# Fitting a minibinder to a bacterial TonB-dependent receptor plug domain

The target was a bacterial protein containing a TonB-dependent receptor plug domain, and the sequence used may represent just one domain of it.

Target sequence: MITAEEIQSIQAATAFDAVQRLRPEFLRRGRVNVRDDTQALPVVYVDDVRYGGVDELKGIRASQVISIRYLNGADATTRYGTGHTGGALLVTTSASSTQGVESGPIRD

Starting design, a minibinder of 65 residues: MTIASVERRLERFVSGGSEEVRNMLWHVRLLKRRERRNPDAEFMRDARKLLRKYNRRIDELRAAQ

Structure prediction before any mutation:
């Protein structure tokens, strides 16, 4: 799991930059060949919304990211169904509102 | 209910200055950019669930004023 502290420590600009620099293995194809590798790459979820492939991480400012978790293909398939053989990247952002320790439910 | 309609609701509400509202607005704008690229059914299904959550939250925040 990539944390906001790790992302800040490298001054990453985007979630993609953070993954590439901190956990480049999350962007590698699993066991599949190059021709099929879009299915072998993780599916990106942002606060439970399926956004698509790893390129979606480029549109997410790193400053908004609380955490990025990886689920392997088996766990992602169990949770999300078929089409997740490359796993999933679960991006939690400041917008996940209610309980995030990092975003802090302020006393409000 | 559309992504743009929830964006407009949040924009009108942001005058309160809440960090929560600003974070929701940021995410709704991200959804809007993603929708413009390809509003495929899987994305739209998940986006609609989030938008319903945000509309309920906006309603709660307004009632607490």
């Amino acid at each position: 799991m990539i944390t906001a502290e790790e992302i800040q420590s490298i001054q990453a600009a985007t979630a993609f930059d953070a993954v590439q620099r901190l956990r480049p293995e999350f962007l590698r194809r699993g066991r599949v060949n190059v021709r099929d590798d879009t299915q072998a790459l993780p599916v990106v979820y942002v606060d439970d919304v399926r956004y698509g492939g790893v390129d979606e991480l480029k549109g997410i400012r790193a400053s908004q990211v609380i955490s990025i978790r990886y689920l392997n293909g088996a766990d992602a398939t169990t949770r999300y169904g078929t089409g997740h053989t490359g796993g999933a990247l679960l991006v939690t952002t400041s917008a996940s509102s209610t309980q995030g320790v990092e975003s802090g439910p302020i006393r409000d | 209910m559309t992504i743009a309609s929830v964006e407009r609701r949040l924009e009108r509400f942001v005058s309160g200055g809440s960090e929560e509202v600003r974070n929701m607005l940021w995410h709704v704008r991200l959804l809007k950019r993603r929708e413009r690229r390809n509003p495929d059914a899987e994305f739209m299904r998940d986006a609609r669930k989030l938008l319903r959550k945000y509309n309920r939250r906006i309603d709660e925040l307004r009632a607490a004023q």

The site combined strand residues Y45, V46, V49, R50, Y51 and T93 with loop residues D47, D48, I60 and R61, and helical residues E56, G59, Q64, S94, A95 and T98. The binder met it with its second and third helices.

All structures here were computed, and their effects on binding are estimates untested by experiment. Every mutation was in the binder, and each mutant was built from and compared with the best so far, the working design.

## The strand surface and its charged edges

H27→F + R33→S + R34→M + Y54→R came out far behind in the prediction, with no reliable binding arrangement. On the binder's second helix, H27 had hydrogen-bonded to target Y51, R33 to the backbone of target G59, and R34 to the backbone of target Y51 while also pairing with target E56. Phenylalanine and methionine side chains cannot donate such bonds, and serine has little reach. Binder Y54 had only grazed the target, but no single mutation could be blamed.

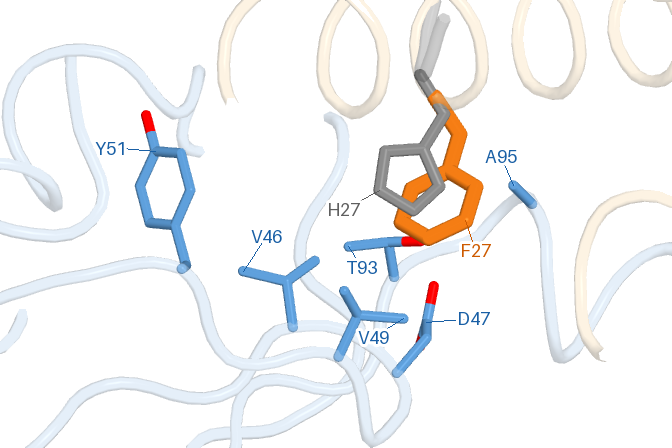
H27→F beside target V46, D47, Y51 and A95, with the old side chain gray, the new one orange and target residues blue. In every panel, a dashed line is a polar contact in that particular model; the description keeps to bonds found in a majority of the models.

W26→N + F43→K + L50→M also fell far behind, and the model could not place it with confidence. Binder W26 had rested against target I60, Q64 and T93, while F43 and L50, on the third helix, covered target V49. Trading the aromatic rings for a small amide and a charged chain probably removed useful nonpolar surface.

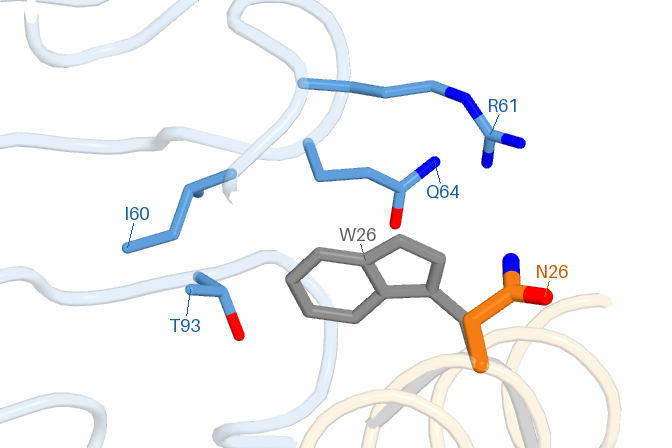
W26→N, laid onto the earlier design's pose, near target I60, R61, Q64 and T93.

The prediction put R33→Y + E42→Q + D46→H + K53→M far behind, its placement uncertain. Binder E42 had formed a salt bridge with target R50, and binder D46 had hydrogen-bonded to that arginine's backbone. Removing both negative charges may have mattered, although R33's bonding group went too. Binder K53 had held no lasting contact.

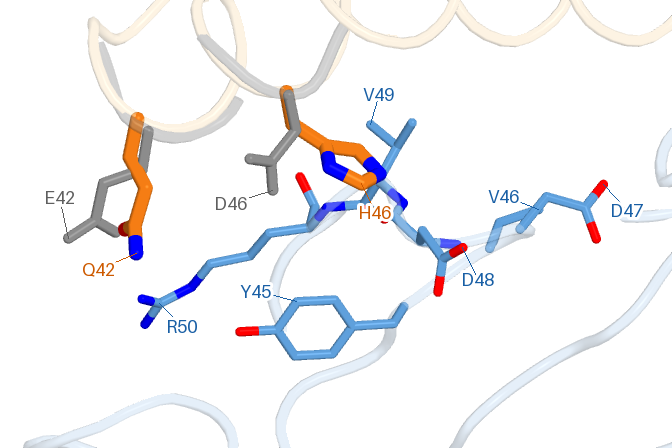
D46→H + E42→Q, laid onto the earlier design's pose, near target D48, V49 and R50.

L30→V + F43→Y looked conservative, yet finished far behind without a dependable fit. Binder L30 had leaned on target Y51, which the shorter valine might struggle to reach. Tyrosine added a hydroxyl to the ring covering target V49, potentially costly if buried without a partner.

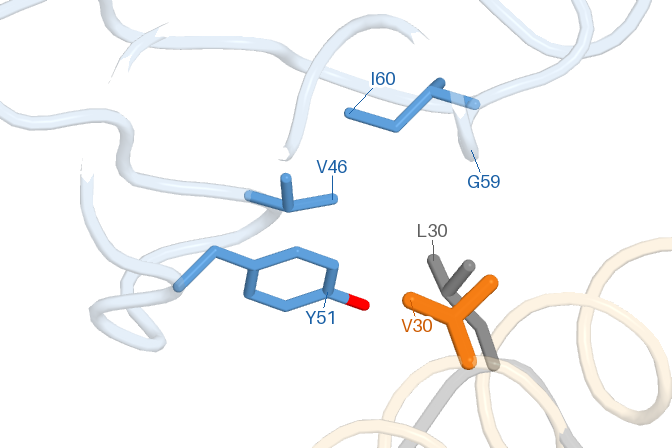
L30→V near target V46, Y51, G59 and I60.

H27→Q + D46→H likewise landed far behind, with no convincing complex. Binder H27 had fitted against target V46, D47 and A95, where a flexible, polar glutamine may have sat poorly. Histidine at 46 was also a doubtful substitute for a compact carboxylate accepting a hydrogen bond from the target's backbone.

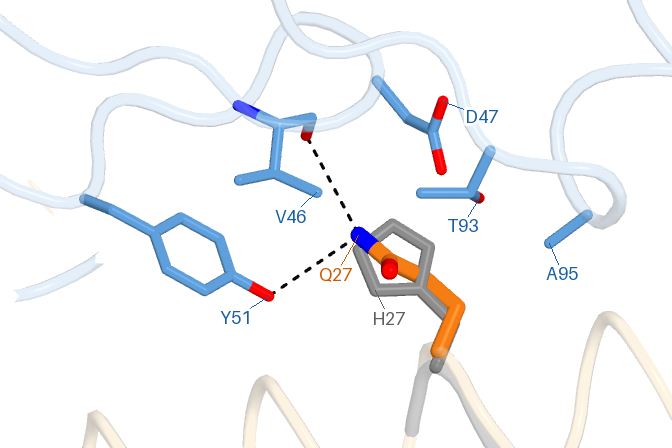
H27→Q among target V46, D47, Y51, T93 and A95.

L31→T + R34→N + R37→P + E42→K trailed by a wide margin, and its position on the target was unresolved. Binder L31 had packed against target V49 and Y51. The other mutations removed the arginines paired with target E56 and reversed the charge facing target R50. Proline could also have distorted the helix, so several explanations were plausible.

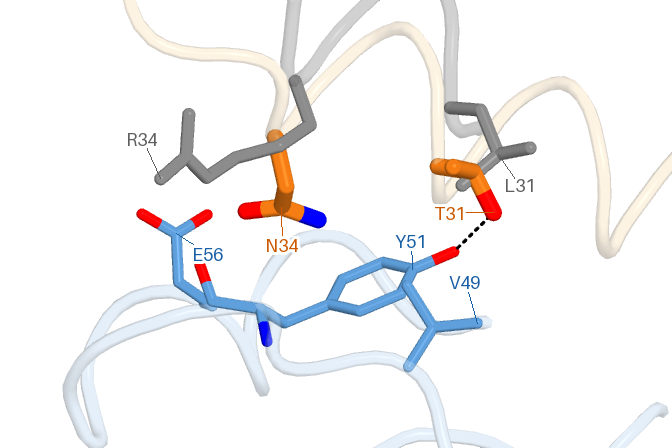
R34→N + L31→T near target V49, Y51 and E56.

## Around target S94 and V49

N23→D + L50→K came out about level in the prediction. Binder D23 kept asparagine's packing against target S94 and A95 and added a hydrogen bond to S94. Binder K50 still lay against target V49, and now also touched target D47 and bonded to its backbone. These extra contacts brought no net predicted gain, so the working design stayed.

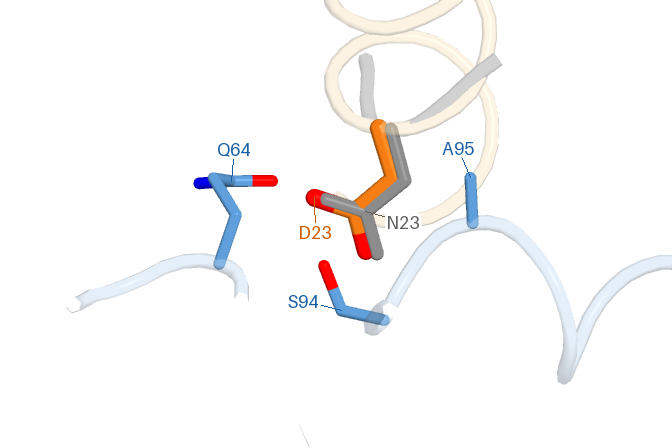
N23→D beside target Q64, S94 and A95.

E20→Q + N23→Q + L31→E dropped far behind and yielded no trustworthy arrangement. Binder E20 had lacked a steady partner, and glutamine lengthened the side chain facing target S94 and A95. A likely liability was glutamate at 31, which put a charge where leucine had covered target V49 and Y51.

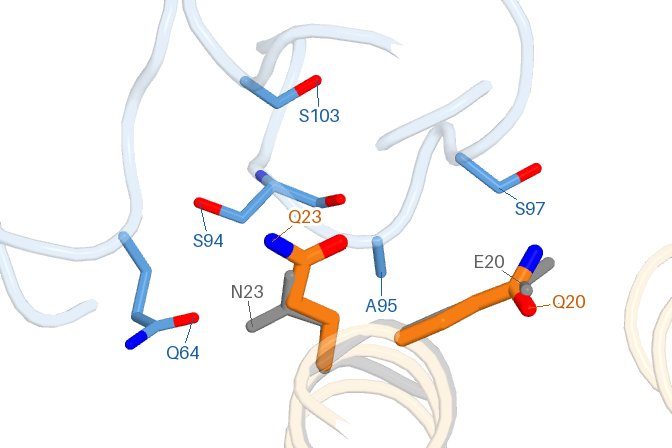
N23→Q + E20→Q, laid onto the earlier design's pose, near target Q64, S94 and A95.

Far behind, too, was D46→E + A47→E, which could not be confidently positioned. Glutamate preserved the charge at binder position 46, but its extra length may have spoiled the bond to the backbone of target R50. Binder A47 had just brushed target V49, so a large acid there could have been equally troublesome.

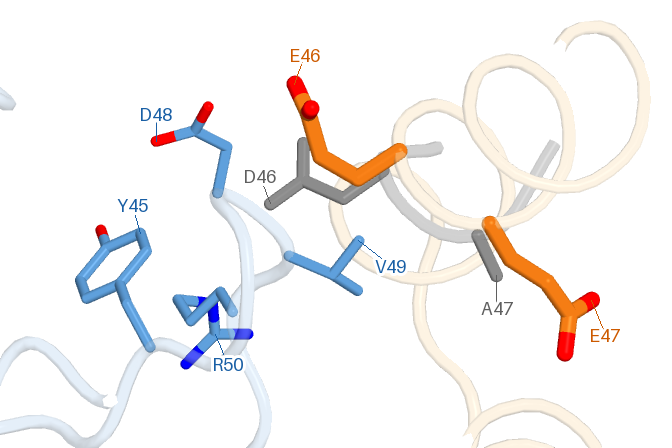
D46→E + A47→E beside target Y45, D48, V49 and R50.

N23→L + R37→Y came out behind, though less severely. Where binder N23 had packed against target S94 and A95, leucine only skimmed them and Q64. Binder Y37 found no steady partner, and the arginine's salt bridge to target E56 was gone. Both sites appeared to offer little to these less polar side chains.

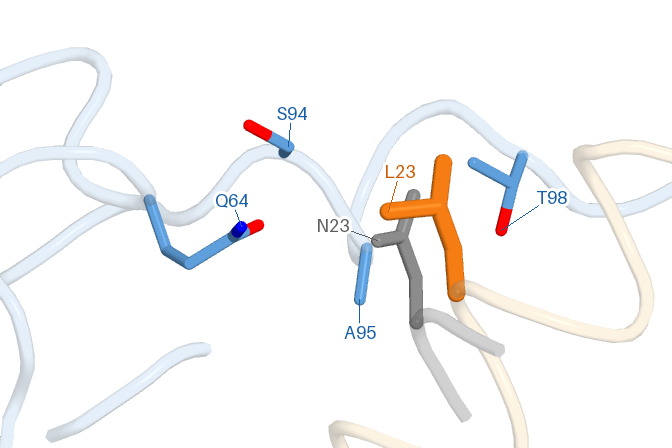
N23→L near target Q64, S94, A95 and T98.

E20→S + N23→D + H27→V + L50→Q came out ahead in the prediction and became the working design. Binder S20 gained a contact with target T98, D23 stayed against target S94 and A95, and Q50 still covered target V49. Binder V27 packed against target T93, giving up histidine's contacts, including its hydrogen bond to target Y51.

Elsewhere, binder W26 lost touch with target I60, binder L31 with target Y51, and binder R33 with the backbone of target G59. Those contacts were evidently dispensable here. A compact valine may have let the helix settle differently, where phenylalanine and glutamine had not, but the gain belonged to the mutations as a group.

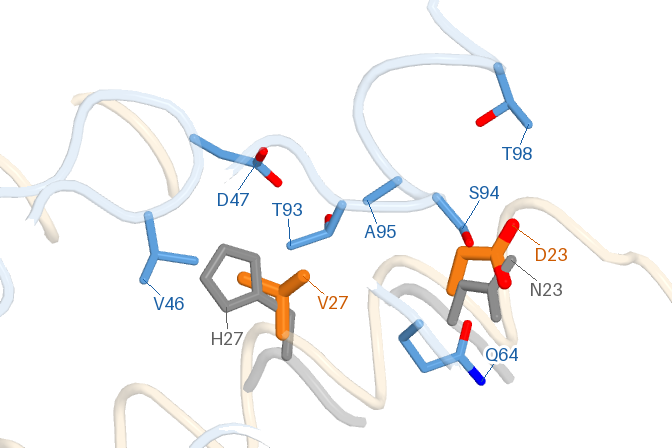
H27→V + N23→D near target V46, D47, T93, S94 and A95.

## Between target Y51 and Q64

L30→I + R57→I fell behind the new working design. Binder L30 had been packing against target Y51 and I60, whereas isoleucine made only glancing contact with target V46 and Y51. At binder position 57, a faint contact with target T98 disappeared. Isoleucine matches leucine in size but branches nearer the backbone, suggesting that shape mattered at 30.

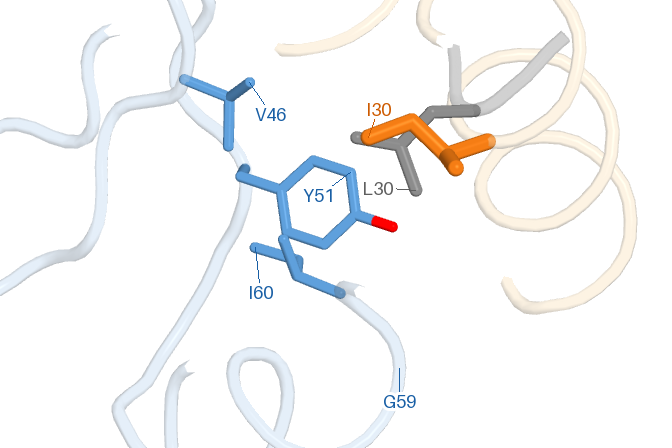
L30→I among target V46, Y51, G59 and I60.

With L30→W + Y54→M + R57→L, the prediction slid far behind and gave no secure placement. Binder Y54 and R57 had touched the target only lightly. Suspicion therefore fell on tryptophan, perhaps too bulky for the space leucine occupied against target Y51 and I60.

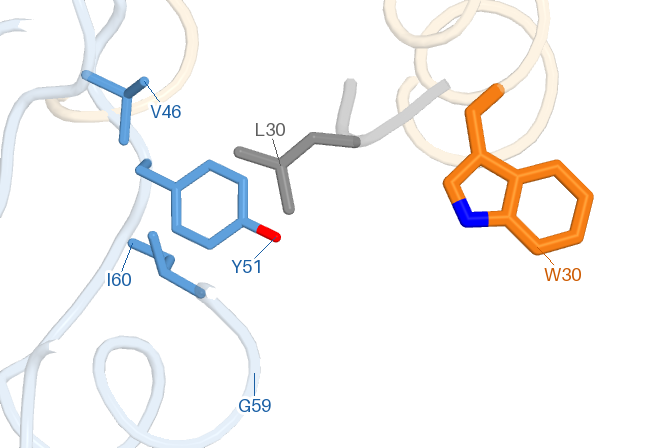
L30→W, laid onto the earlier design's pose, near target V46, Y51, G59 and I60.

W26→S + L30→M + F43→Y + E60→F ended far behind as well, its fit uncertain. Serine removed the binder's ring against target Q64 and T93, methionine reshaped the contact with target Y51, and tyrosine again brought a hydroxyl toward target V49. Binder E60 had made no regular contact. Disturbing several packing sites together probably cost too much.

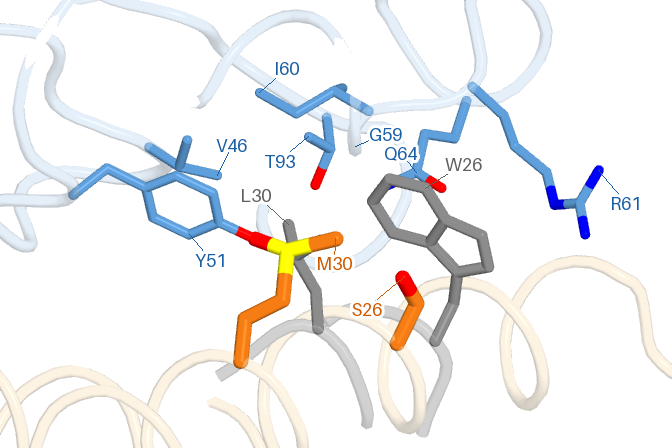
L30→M + W26→S near target Y51, I60, Q64 and T93.

S20→T + L30→Y + F43→L came out far behind, again without a credible complex. Threonine enlarged the binder residue touching target T98, and tyrosine may have crowded target Y51 and I60. Leucine kept position 43 nonpolar but lacked the flat ring that had covered target V49, hinting that hydrophobicity alone was insufficient.

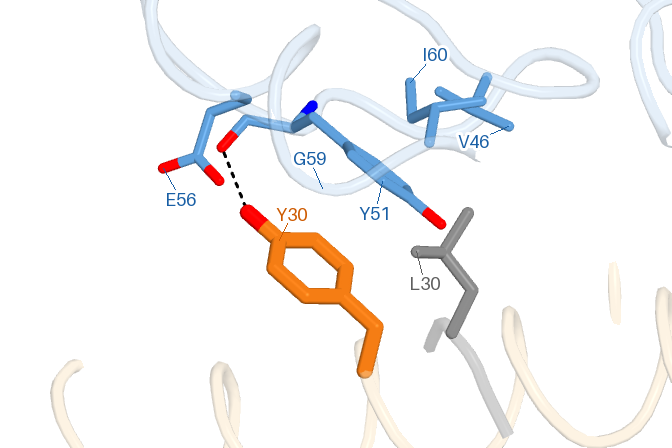
L30→Y near target V46, Y51, E56, G59 and I60.

E19→Q + W26→Y moved ahead in the prediction, and both mutations were carried forward. Binder Y26 kept the contact with target Q64, exchanged target T93 for R61, and hydrogen-bonded to the backbone of R61. Binder L31 also regained target Y51. Unlike asparagine or serine, tyrosine offered both a ring for packing and a polar group at a distance. That was the likelier explanation, since binder position 19 had no steady contact before or after, though its lost charge could have contributed.

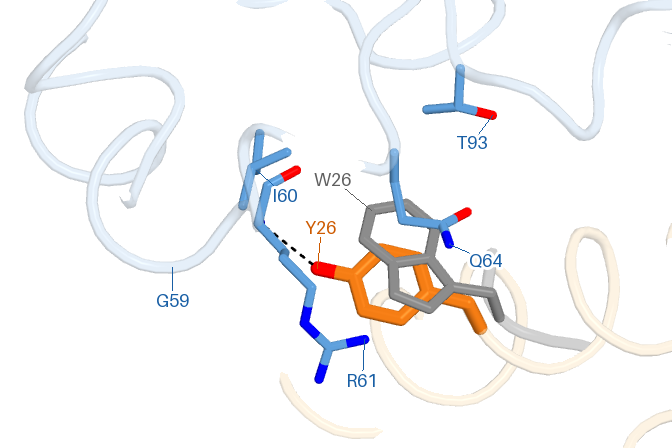
W26→Y beside target I60, R61, Q64 and T93.

## Along target V49, R50 and Y51

L31→M + A41→P + E42→D came out ahead and became the working design. Leucine's packing against target V49 and Y51 gave way to a hydrogen bond from binder M31's backbone to Y51, while binder F43 gained packing against that tyrosine. Binder D42 kept the salt bridge to target R50 but lost glutamate's packing there. Binder position 41 had no steady contact as alanine or proline. A small adjustment between the helices was plausible, but the contacts did not reveal which mutation helped.

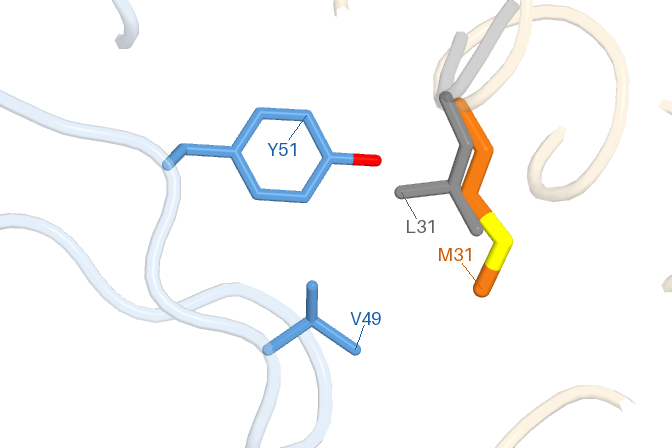
L31→M beside target V49 and Y51.

## The whole interface

That mutant was the best overall, far ahead of the start in the prediction and with a confidently modelled interface. It carried E19→Q + E20→S + N23→D + W26→Y + H27→V + L31→M + A41→P + E42→D + L50→Q.

Final design: MTIASVERRLERFVSGGSQSVRDMLYVVRLMKRRERRNPDPDFMRDARKQLRKYNRRIDELRAAQ

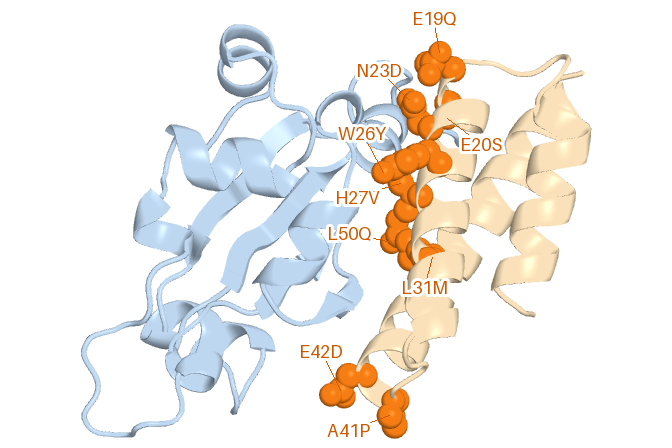
The whole final complex, with the target pale blue, the binder pale orange and side chains that differ from the start as orange spheres.

Because mutations always came in groups, the preferences at individual positions remained inferences. At the centre, the predictions favored binder L30 and F43 covering target Y51 and V49; every mutant replacing either fell behind. Nearby, they favored a compact valine at binder position 27 against target T93 and A95, and methionine or leucine at 31. Toward the edges, they favored binder Y26 reaching target R61 and Q64, and a short, polar D23 beside target S94. Binder position 50 could be polar and still cover target V49.

They also favored complementary charges, with binder R34 and R37 facing target E56, an acid at binder position 42 facing target R50, and binder D46 bonding to that arginine's backbone. The changes to avoid, by these predictions, were removing those charges, losing the ring at 26, putting a polar side chain at 31, and assuming that a similar residue would serve at 30, 43 or 46.